Interviewer: The target is a WD40 repeat domain-containing protein from Poribacteria bacterium: MEQNNYISRLSLPKELEDMFTVAEFSMCGKYFAAGTWWHEGMEKMVICLWEVESGKQIATFKGHTTDVHALAFSPDNSILASTSYDGTILLWDLTPYIDD

The starting antibody Fv, numbered sequentially along each chain, is: VH: EVQLVESGGGLVQPKGSLKLSCATSGFNASESNAHWVRQAPGKDLEWVARIFIESKGYATYYAASVKDRITISRDDSQSMLYLEMNSLRSEDTAMYYCVRVIKSDSGALEFFWGQGTTLTVSS VL: EIQMTQTTSSLSASLGDRVTISCRASQDIDNSLNWYQQQPDGAVKLLIYYASKLASGVPSRFSGSGSGTDYSLTITNLEQEDIATYFCQQPYPFLDTFGGGTKLEIK

Computed backbone of the complex, before any changes:
């Protein structure tokens, strides 16, 4: 029998199951972000932020109009940058959600 | 000009099999999600199946009423969409529509519907 | 699974009238809703997407409104070509659902 070797399971929004295409850890490892690809049912793509230790989702961001391509945290975790095939780069203020 | 042409419909015996085809032209098929939608005589439109683009692994989803009897597939190099149907029942009698959906560069959605092909399952 | 309900199956109206067709979702769908027109010959086209955005080439006398669970399609200044059946649809990535349709007839 296989054993489970994961250390935590992140909670997922039900409507976004199977929709995530890119993901990134913060530099400290405390936070995890993931972004979705497009589908005709949603006008804006979703970026979710989780606290890794608890597995709880702590924020949701919407802005891109097609696939999120890449994610990056700033070194101090105050900003999440996202790129998309919609031709934009968006900067998200994380300070309301994170601990320093 | 966008064109979607369904074919392969006809009269089939119960428990039989049939493969519907949809030829597309006038847009980049590889960038579109694709669906089959059906309408039984005198009934509502019913979504049947969806297949996603290559970057989503060509993931497929089916209505509960047809799951395990139907397979959607696509060939982007030939701009074709297929629906293979097995173990046909009288309830499968319907007009079958091919549907393609594209998001434009401006973010607007474009839905393209074919004219349909009729499947009749003899009772 | 989401159920889409159009309680009015048939409407009759005069040329030049304003009509409103309703659609209700079994749960909040956050404006994820399309409206389609099906002609008597079976041809289908998109009218409205994301609840209120007019599709390309659709006359401005069509409009969509609503939020949450309750949505409407409004047609003003009815014309003969508006004889059709109108469907709402919730286009989820996994389980799409259509409303039952509202047949519009001109008296």
């Amino acid at each position: 029998m296989e054993q489970n070797n994961y250390i935590s399971r992140l909670s997922l929004p039900k409507e976004l199951e199977d929709m995530f295409t890119v993901a990134e850890f913060s530099m400290c490892g405390k936070y995890f972000a993931a972004g979705t690809w497009w589908h005709e049912g949603m006008e804006k793509m979703v970026i979710c932020l989780w606290e890794v230790e608890s597995g709880k989702q702590i924020a949701t961001f919407k802005g891109h109009t097609t696939d999120v391509h890449a994610l990056a945290f700033s070194p101090d975790n105050s900003i999440l940058a996202s790129t998309s095939y919609d031709g934009t780069i968006l900067l998200w203020d994380l300070t309301p959600y994170i601990d320093d | 000009e966008v064109q979607l042409v369904e074919s392969g419909g006809g009269l089939v015996q119960p428990k039989g099999s049939l493969k519907l085809s949809c030829a597309t032209s006038g847009f980049n098929a590889s960038e579109s999600n694709a669906h089959w939608v059906r309408q039984a005589p005198g009934k509502d439109l019913e979504w049947v199946a969806r297949i996603f683009i290559e970057s989503k692994g060509y993931a497929t989803y089916y209505a509960a009423s047809v799951k395990d009897r139907i397979t959607i597939s696509r060939d982007d190099s030939q701009s074709m969409l297929y629906l293979e149907m097995n173990s046909l029942r009288s309830e499968d009698t319907a007009m079958y529509y091919c549907v393609r959906v594209i998001k434009s560069d401006s973010g607007a959605l474009e839905f393209f519907w074919g004219q349909g092909t009729t499947l009749t399952v003899s009772s | 699974e989401i159920q889409m309900t159009q309680t009015t199956s048939s409407l009759s109206a005069s040329l030049g009238d304003r009509v409103t067709i309703s659609c209700r979702a079994s749960q909040d769908i956050d404006n994820s809703l399309n409206w389609y027109q099906q002609q008597p010959d079976g041809a289908v086209k998109l009218l409205i997407y994301y609840a209120s955005k007019l599709a390309s080439g659709v006359p401005s006398r069509f409009s969509g409104s609503g939020s949450g669970t309750d949505y409407s399609l409004t047609i003003t200044n009815l014309e003969q070509e508006d004889i059709a059946t109108y469907f709402c649809q919730q286009p989820y990535p996994f389980l799409d659902t259509f409303g039952g349709g509202t047949k519009l007839e001109i008296k």

Designer: All structures and binding effects here are computed, not measured in a laboratory.

Interviewer: What happens with VH F52->D, VL Y50->M and VL F94->L?

Designer: Predicted affinity falls sharply. Originally, VH F52 lies against target W37 and H39, VL Y50 against target M42 and E43, and VL F94 against target E17, D18 and M19. The variant cannot be placed reliably, and no single substitution can be blamed.

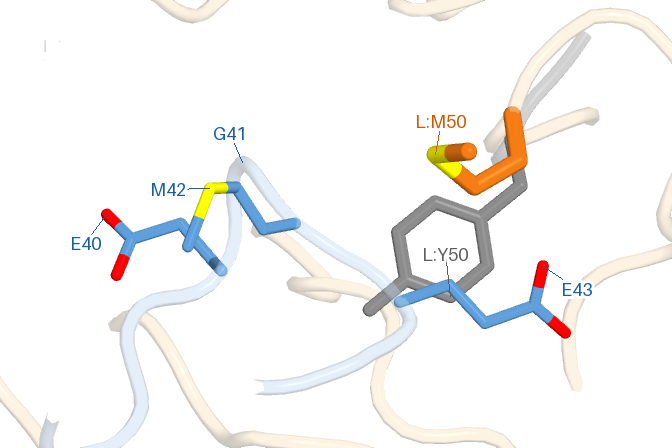
VL Y50->M, overlaid on the earlier pose near target E40 to E43, with the old side chain gray, the new orange and target residues blue. In every panel, a dashed line is a polar contact in that particular model; the description keeps to bonds found in a majority of the models.

Interviewer: And VL Y50->R alone, in CDR-L2?

Designer: It is far less likely to bind, by the model, with no dependable pose. Arginine might seem suited to an acidic loop, but its charge apparently cannot replace the tyrosine's ring and its hydrogen bond to the target M42 backbone.

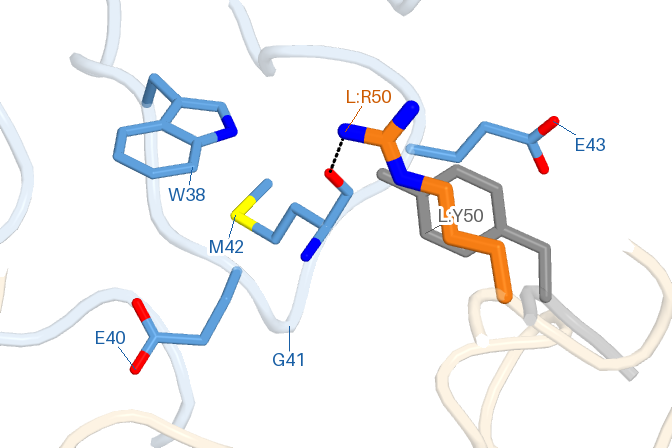
VL Y50->R beside target W38 and E40 to E43.

Interviewer: What about VH K103->R with VL P91->N and P93->L?

Designer: Predicted affinity rises, making this the running best. In CDR-H3, arginine keeps lysine's contacts with target W38 and the T65 backbone, and adds a hydrogen bond to T66. In CDR-L3, N91 stays against target G41, while L93 trades target M19 and H39 for E15. VL Y50 also gains a hydrogen bond to the target E40 backbone. The credit belongs to the group.

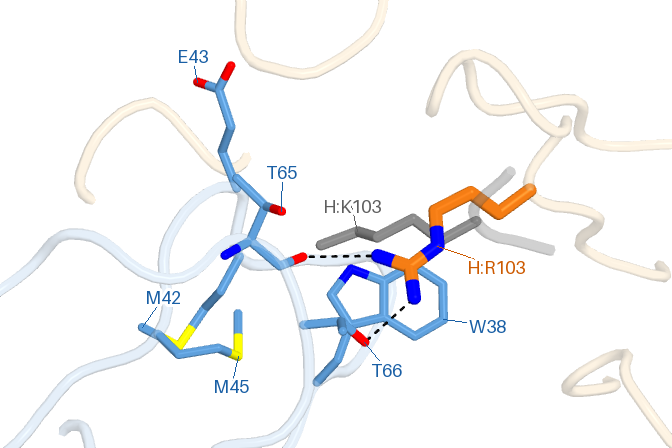
VH K103->R among target W38, T65 and T66.

Interviewer: Then VH R103->M?

Designer: It is predicted to bind worse. Methionine still touches target W38 but loses the hydrogen bonds to T65 and T66, which suggests that the polar tip matters.

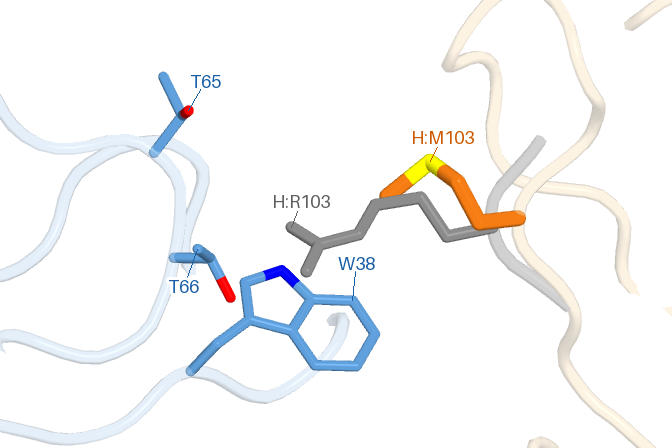
VH R103->M near target W38, T65 and T66.

Interviewer: How does VL N91->L fare?

Designer: The model makes it more likely to bind, so it becomes the running best. Asparagine rested on target G41, whereas leucine only grazes H39, E40 and G41, which hardly explains the gain. The benefit may be indirect: VH N33 now presses against target E40, and VL Y50 swaps its bond to the E40 backbone for one to target W38.

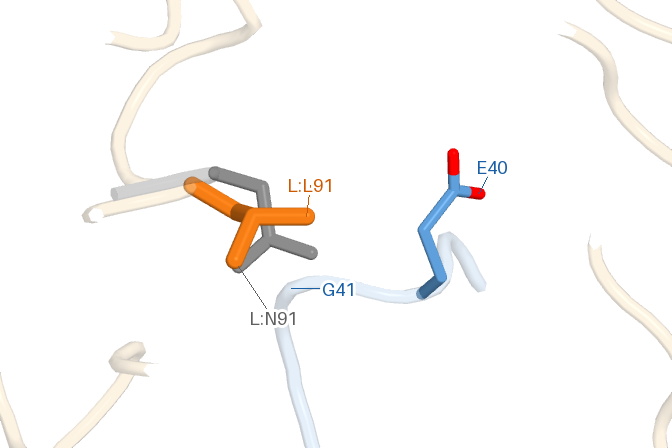
VL N91->L beside target E40 and G41.

Interviewer: Take VH F52->L with VL S32->M, L91->K and Y92->F.

Designer: Predicted affinity drops steeply, and the pose is uncertain. Before, VH F52 covered target W37 and H39, VL S32 hydrogen-bonded to the target G41 backbone, and VL Y92 touched target E15. Methionine lacks serine's hydroxyl, and lysine brings a charge near the target loop, but their effects cannot be separated.

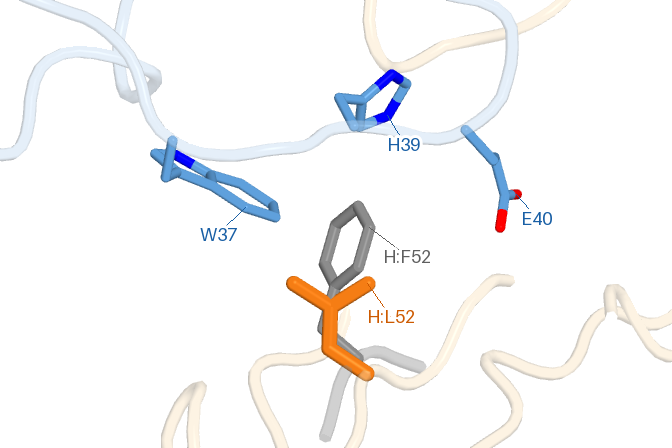
VH F52->L near target W37, H39 and E40.

Interviewer: What of VH N33->D, F52->I and K56->Q, with VL F94->A?

Designer: This is predicted to bind much worse, without a trustworthy pose. VH N33 hydrogen-bonded to target E40, which aspartate could repel. Glutamine cannot keep VH K56's salt bridge to target D67, and alanine removes the VL ring that met target M19, W37 and H39. Any of these, or losing the VH F52 ring, could contribute.

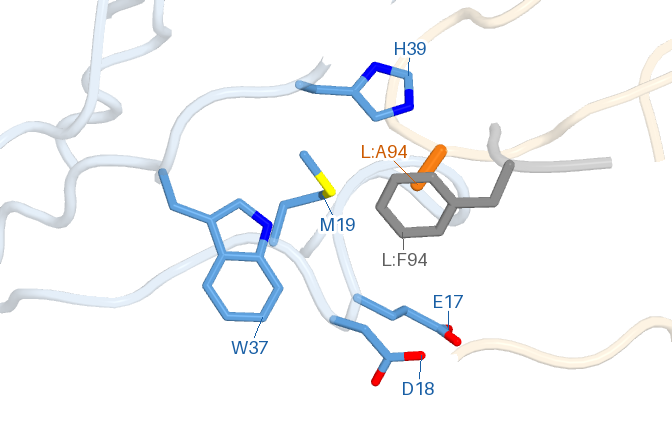
VL F94->A near target E17 to M19, W37 and H39.

Interviewer: Suppose we combine VH R103->K with VL D30->S and Y50->N.

Designer: Binding becomes far less likely, by the model. VH K103 touches target W38 but no longer bonds to T65 or T66. VL S30 loses aspartate's salt bridge to target K62, and VL N50 merely brushes the loop that tyrosine covered and hydrogen-bonded to. The damage may well be shared.

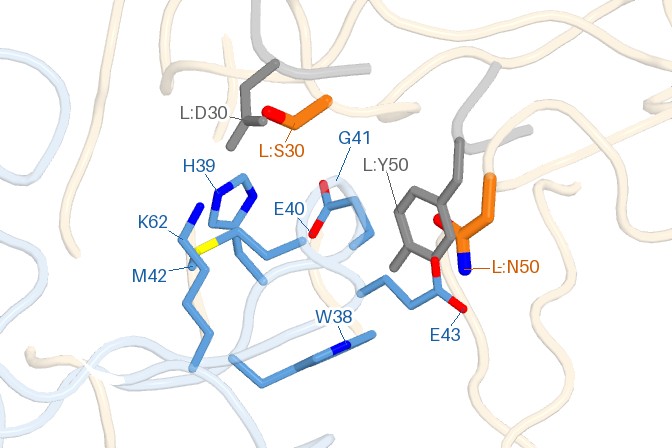
VL Y50->N and D30->S with target W38 to E43 and K62.

Interviewer: And VL Y50->E, Y92->G and L93->F?

Designer: Predicted affinity falls a long way, and no reliable pose emerges. VL Y92 and L93 both lay against target E15, and glycine has no side chain to offer. Glutamate at VL 50 would face acidic target E40 and E43, so repulsion is plausible, though not isolated here.

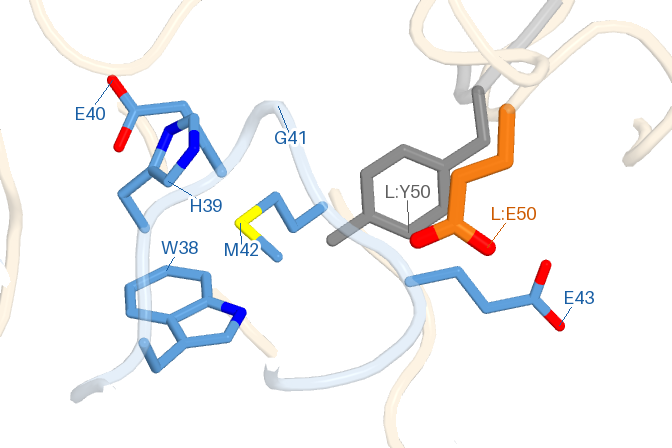
VL Y50->E beside target W38 to E43.

Interviewer: What does VH F52->M do alone, in CDR-H2?

Designer: Predicted affinity falls. Methionine reaches the same target residues, W37 and H39, although VH Y61 loses a hydrogen bond to target D18. In this setting, a flat ring may fit those aromatic side chains better than a flexible chain.

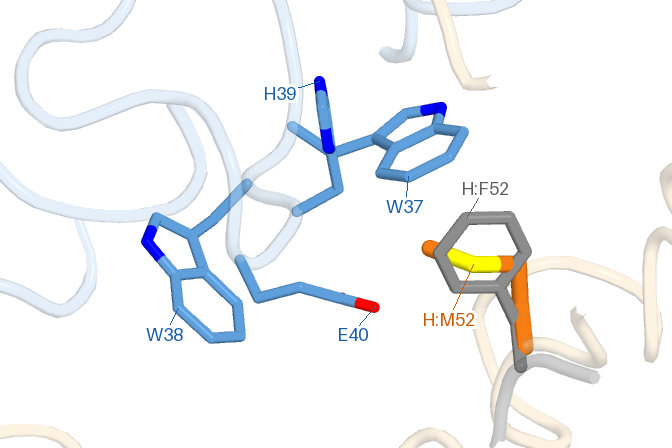
VH F52->M near target W37 to E40.

Interviewer: And VL Y50->L?

Designer: The variant is predicted to bind worse. Leucine keeps contact with target M42 and E43, but loses G41 and the hydrogen bonds to W38 and the M42 backbone. Hydrophobicity alone seems insufficient.

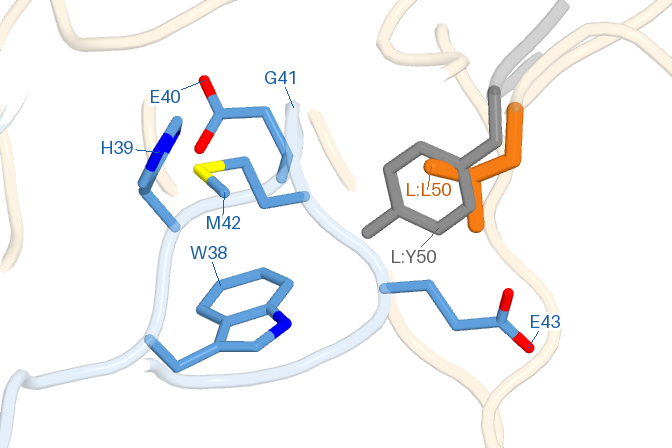
VL Y50->L beside target W38 to E43.

Interviewer: How about VH F52->M and K56->H, with VL F94->L and D96->S?

Designer: This is predicted to bind better and becomes the running best. VH H56 stays against target W37 and replaces the salt bridge to D67 with close contact and a hydrogen bond. VH M52 keeps only target W37, while VL L94 keeps target M19 and H39. VL 96 has no lasting target contact either way. VL Y50 trades its bond to target W38 for the E40 backbone. Since VH F52->M hurt alone, its companions apparently offset or alter its effect.

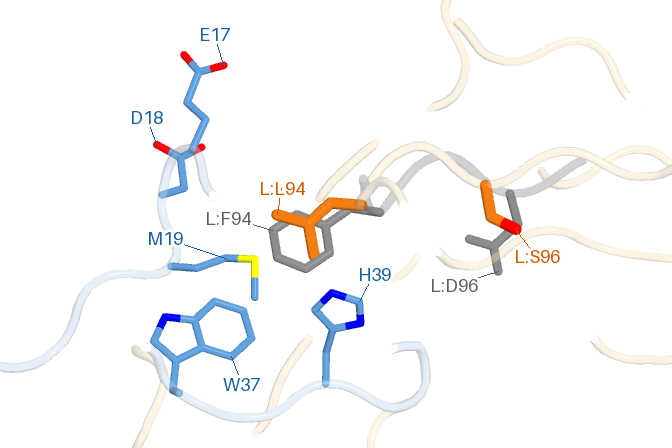
VL F94->L and D96->S with target E17 to M19, W37 and H39.

Interviewer: What follows from VH N33->H with VL L91->I and L93->K?

Designer: By the model, it is less likely to bind. In CDR-H1, histidine meets target W38 but gives up asparagine's hydrogen bond to E40. VL K93 only skims target E15, and the bonds from VL Y92 to target E15 and VH R103 to target T66 disappear. New backbone bonds, from VL I91 to target G41 and VH R103 to target M42 and E43, apparently do not compensate.

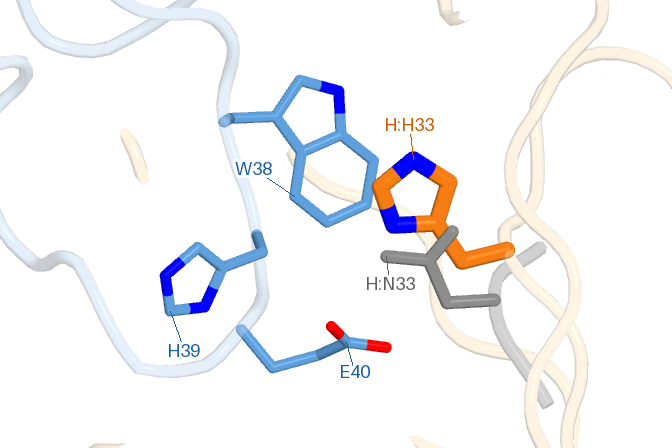
VH N33->H near target W38, H39 and E40.

Interviewer: What about VH R103->F?

Designer: Predicted affinity falls. Like methionine, phenylalanine touches target W38 but cannot hydrogen-bond through its side chain to T65 or T66, again pointing to arginine's polar end.

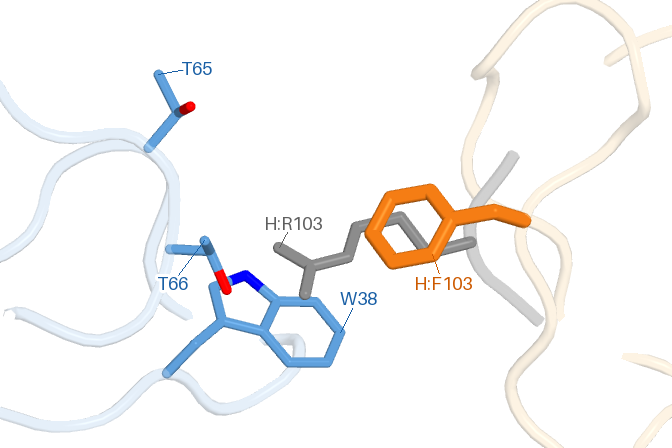
VH R103->F near target W38, T65 and T66.

Interviewer: And VH L109->I, in CDR-H3?

Designer: Predicted affinity is essentially unchanged, so the running best stays. Isoleucine keeps target W38 but loses E40, and VL Y50 loses its bond to the E40 backbone. Those contacts seem dispensable here.

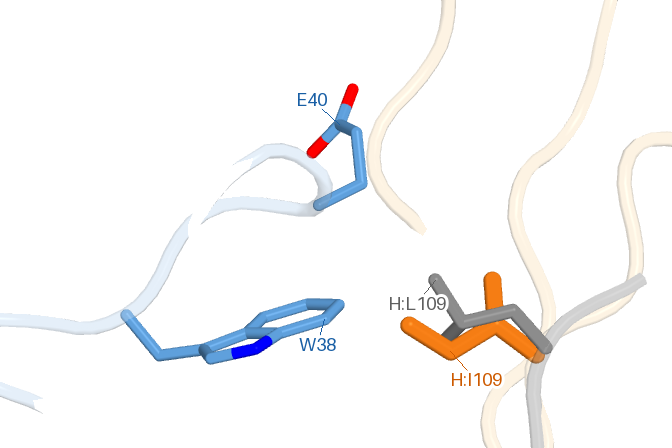
VH L109->I beside target W38 and E40.

Interviewer: What happens with VH V101->I, VL Y50->F and VL L93->M?

Designer: It is predicted to bind about equally well and is not carried forward. VH I101 still touches target E40, and VL M93 reaches target K14 as well as E15. VL F50 covers target G41, M42 and E43 without tyrosine's backbone hydrogen bonds. The ring may therefore matter more than the hydroxyl, though the other substitutions could mask a loss.

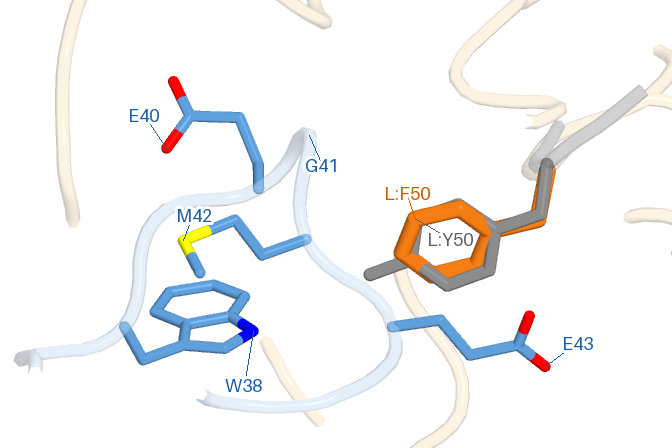
VL Y50->F beside target W38 and E40 to E43.

Interviewer: Which design is best overall?

Designer: The one from step 12, which is predicted to bind far better than the start, with a confidently modelled interface. It carries VH F52->M, K56->H and K103->R, and VL P91->L, P93->L, F94->L and D96->S.

Its sequence is: VH: EVQLVESGGGLVQPKGSLKLSCATSGFNASESNAHWVRQAPGKDLEWVARIMIESHGYATYYAASVKDRITISRDDSQSMLYLEMNSLRSEDTAMYYCVRVIRSDSGALEFFWGQGTTLTVSS VL: EIQMTQTTSSLSASLGDRVTISCRASQDIDNSLNWYQQQPDGAVKLLIYYASKLASGVPSRFSGSGSGTDYSLTITNLEQEDIATYFCQQLYLLLSTFGGGTKLEIK

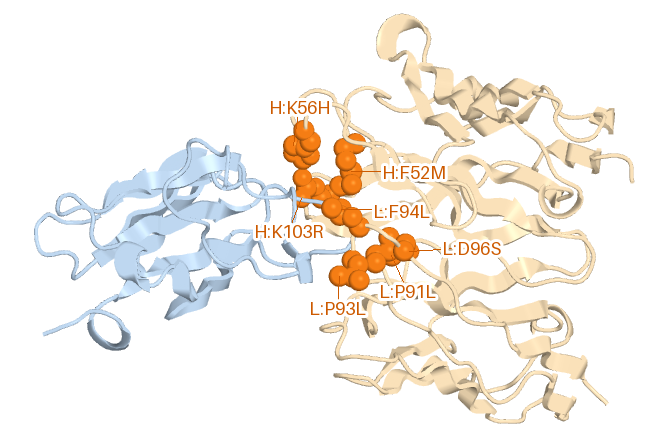
The whole final complex, with the target pale blue, the binder pale orange and side chains that differ from the start as orange spheres.

Interviewer: What does this target want from a binder?

Designer: The predictions favor a close grip on the target loop from W37 to E43. Target E40 takes hydrogen bonds from VH N33 and H35 and a salt bridge from VH R50, with VH V101, L109 and F111 around it. VL 50 favors an aromatic ring over target G41 to E43. VH 103 favors arginine, which lies against target W38 and bonds to T65 and T66, and VL 91 favors leucine over asparagine.

Around that core, the best design keeps salt bridges from VL D30 to target K62 and VL K53 to target E43. VH M52 and H56 cover target W37, and VL 92 to 94 meet target E15, M19 and H39, although these positions are mostly supported only in combination.

The predictions argue against nonaromatic residues at VL 50, nonpolar replacements at VH 103, exchanging the VH 52 ring for methionine on its own, and removing several polar contacts at once.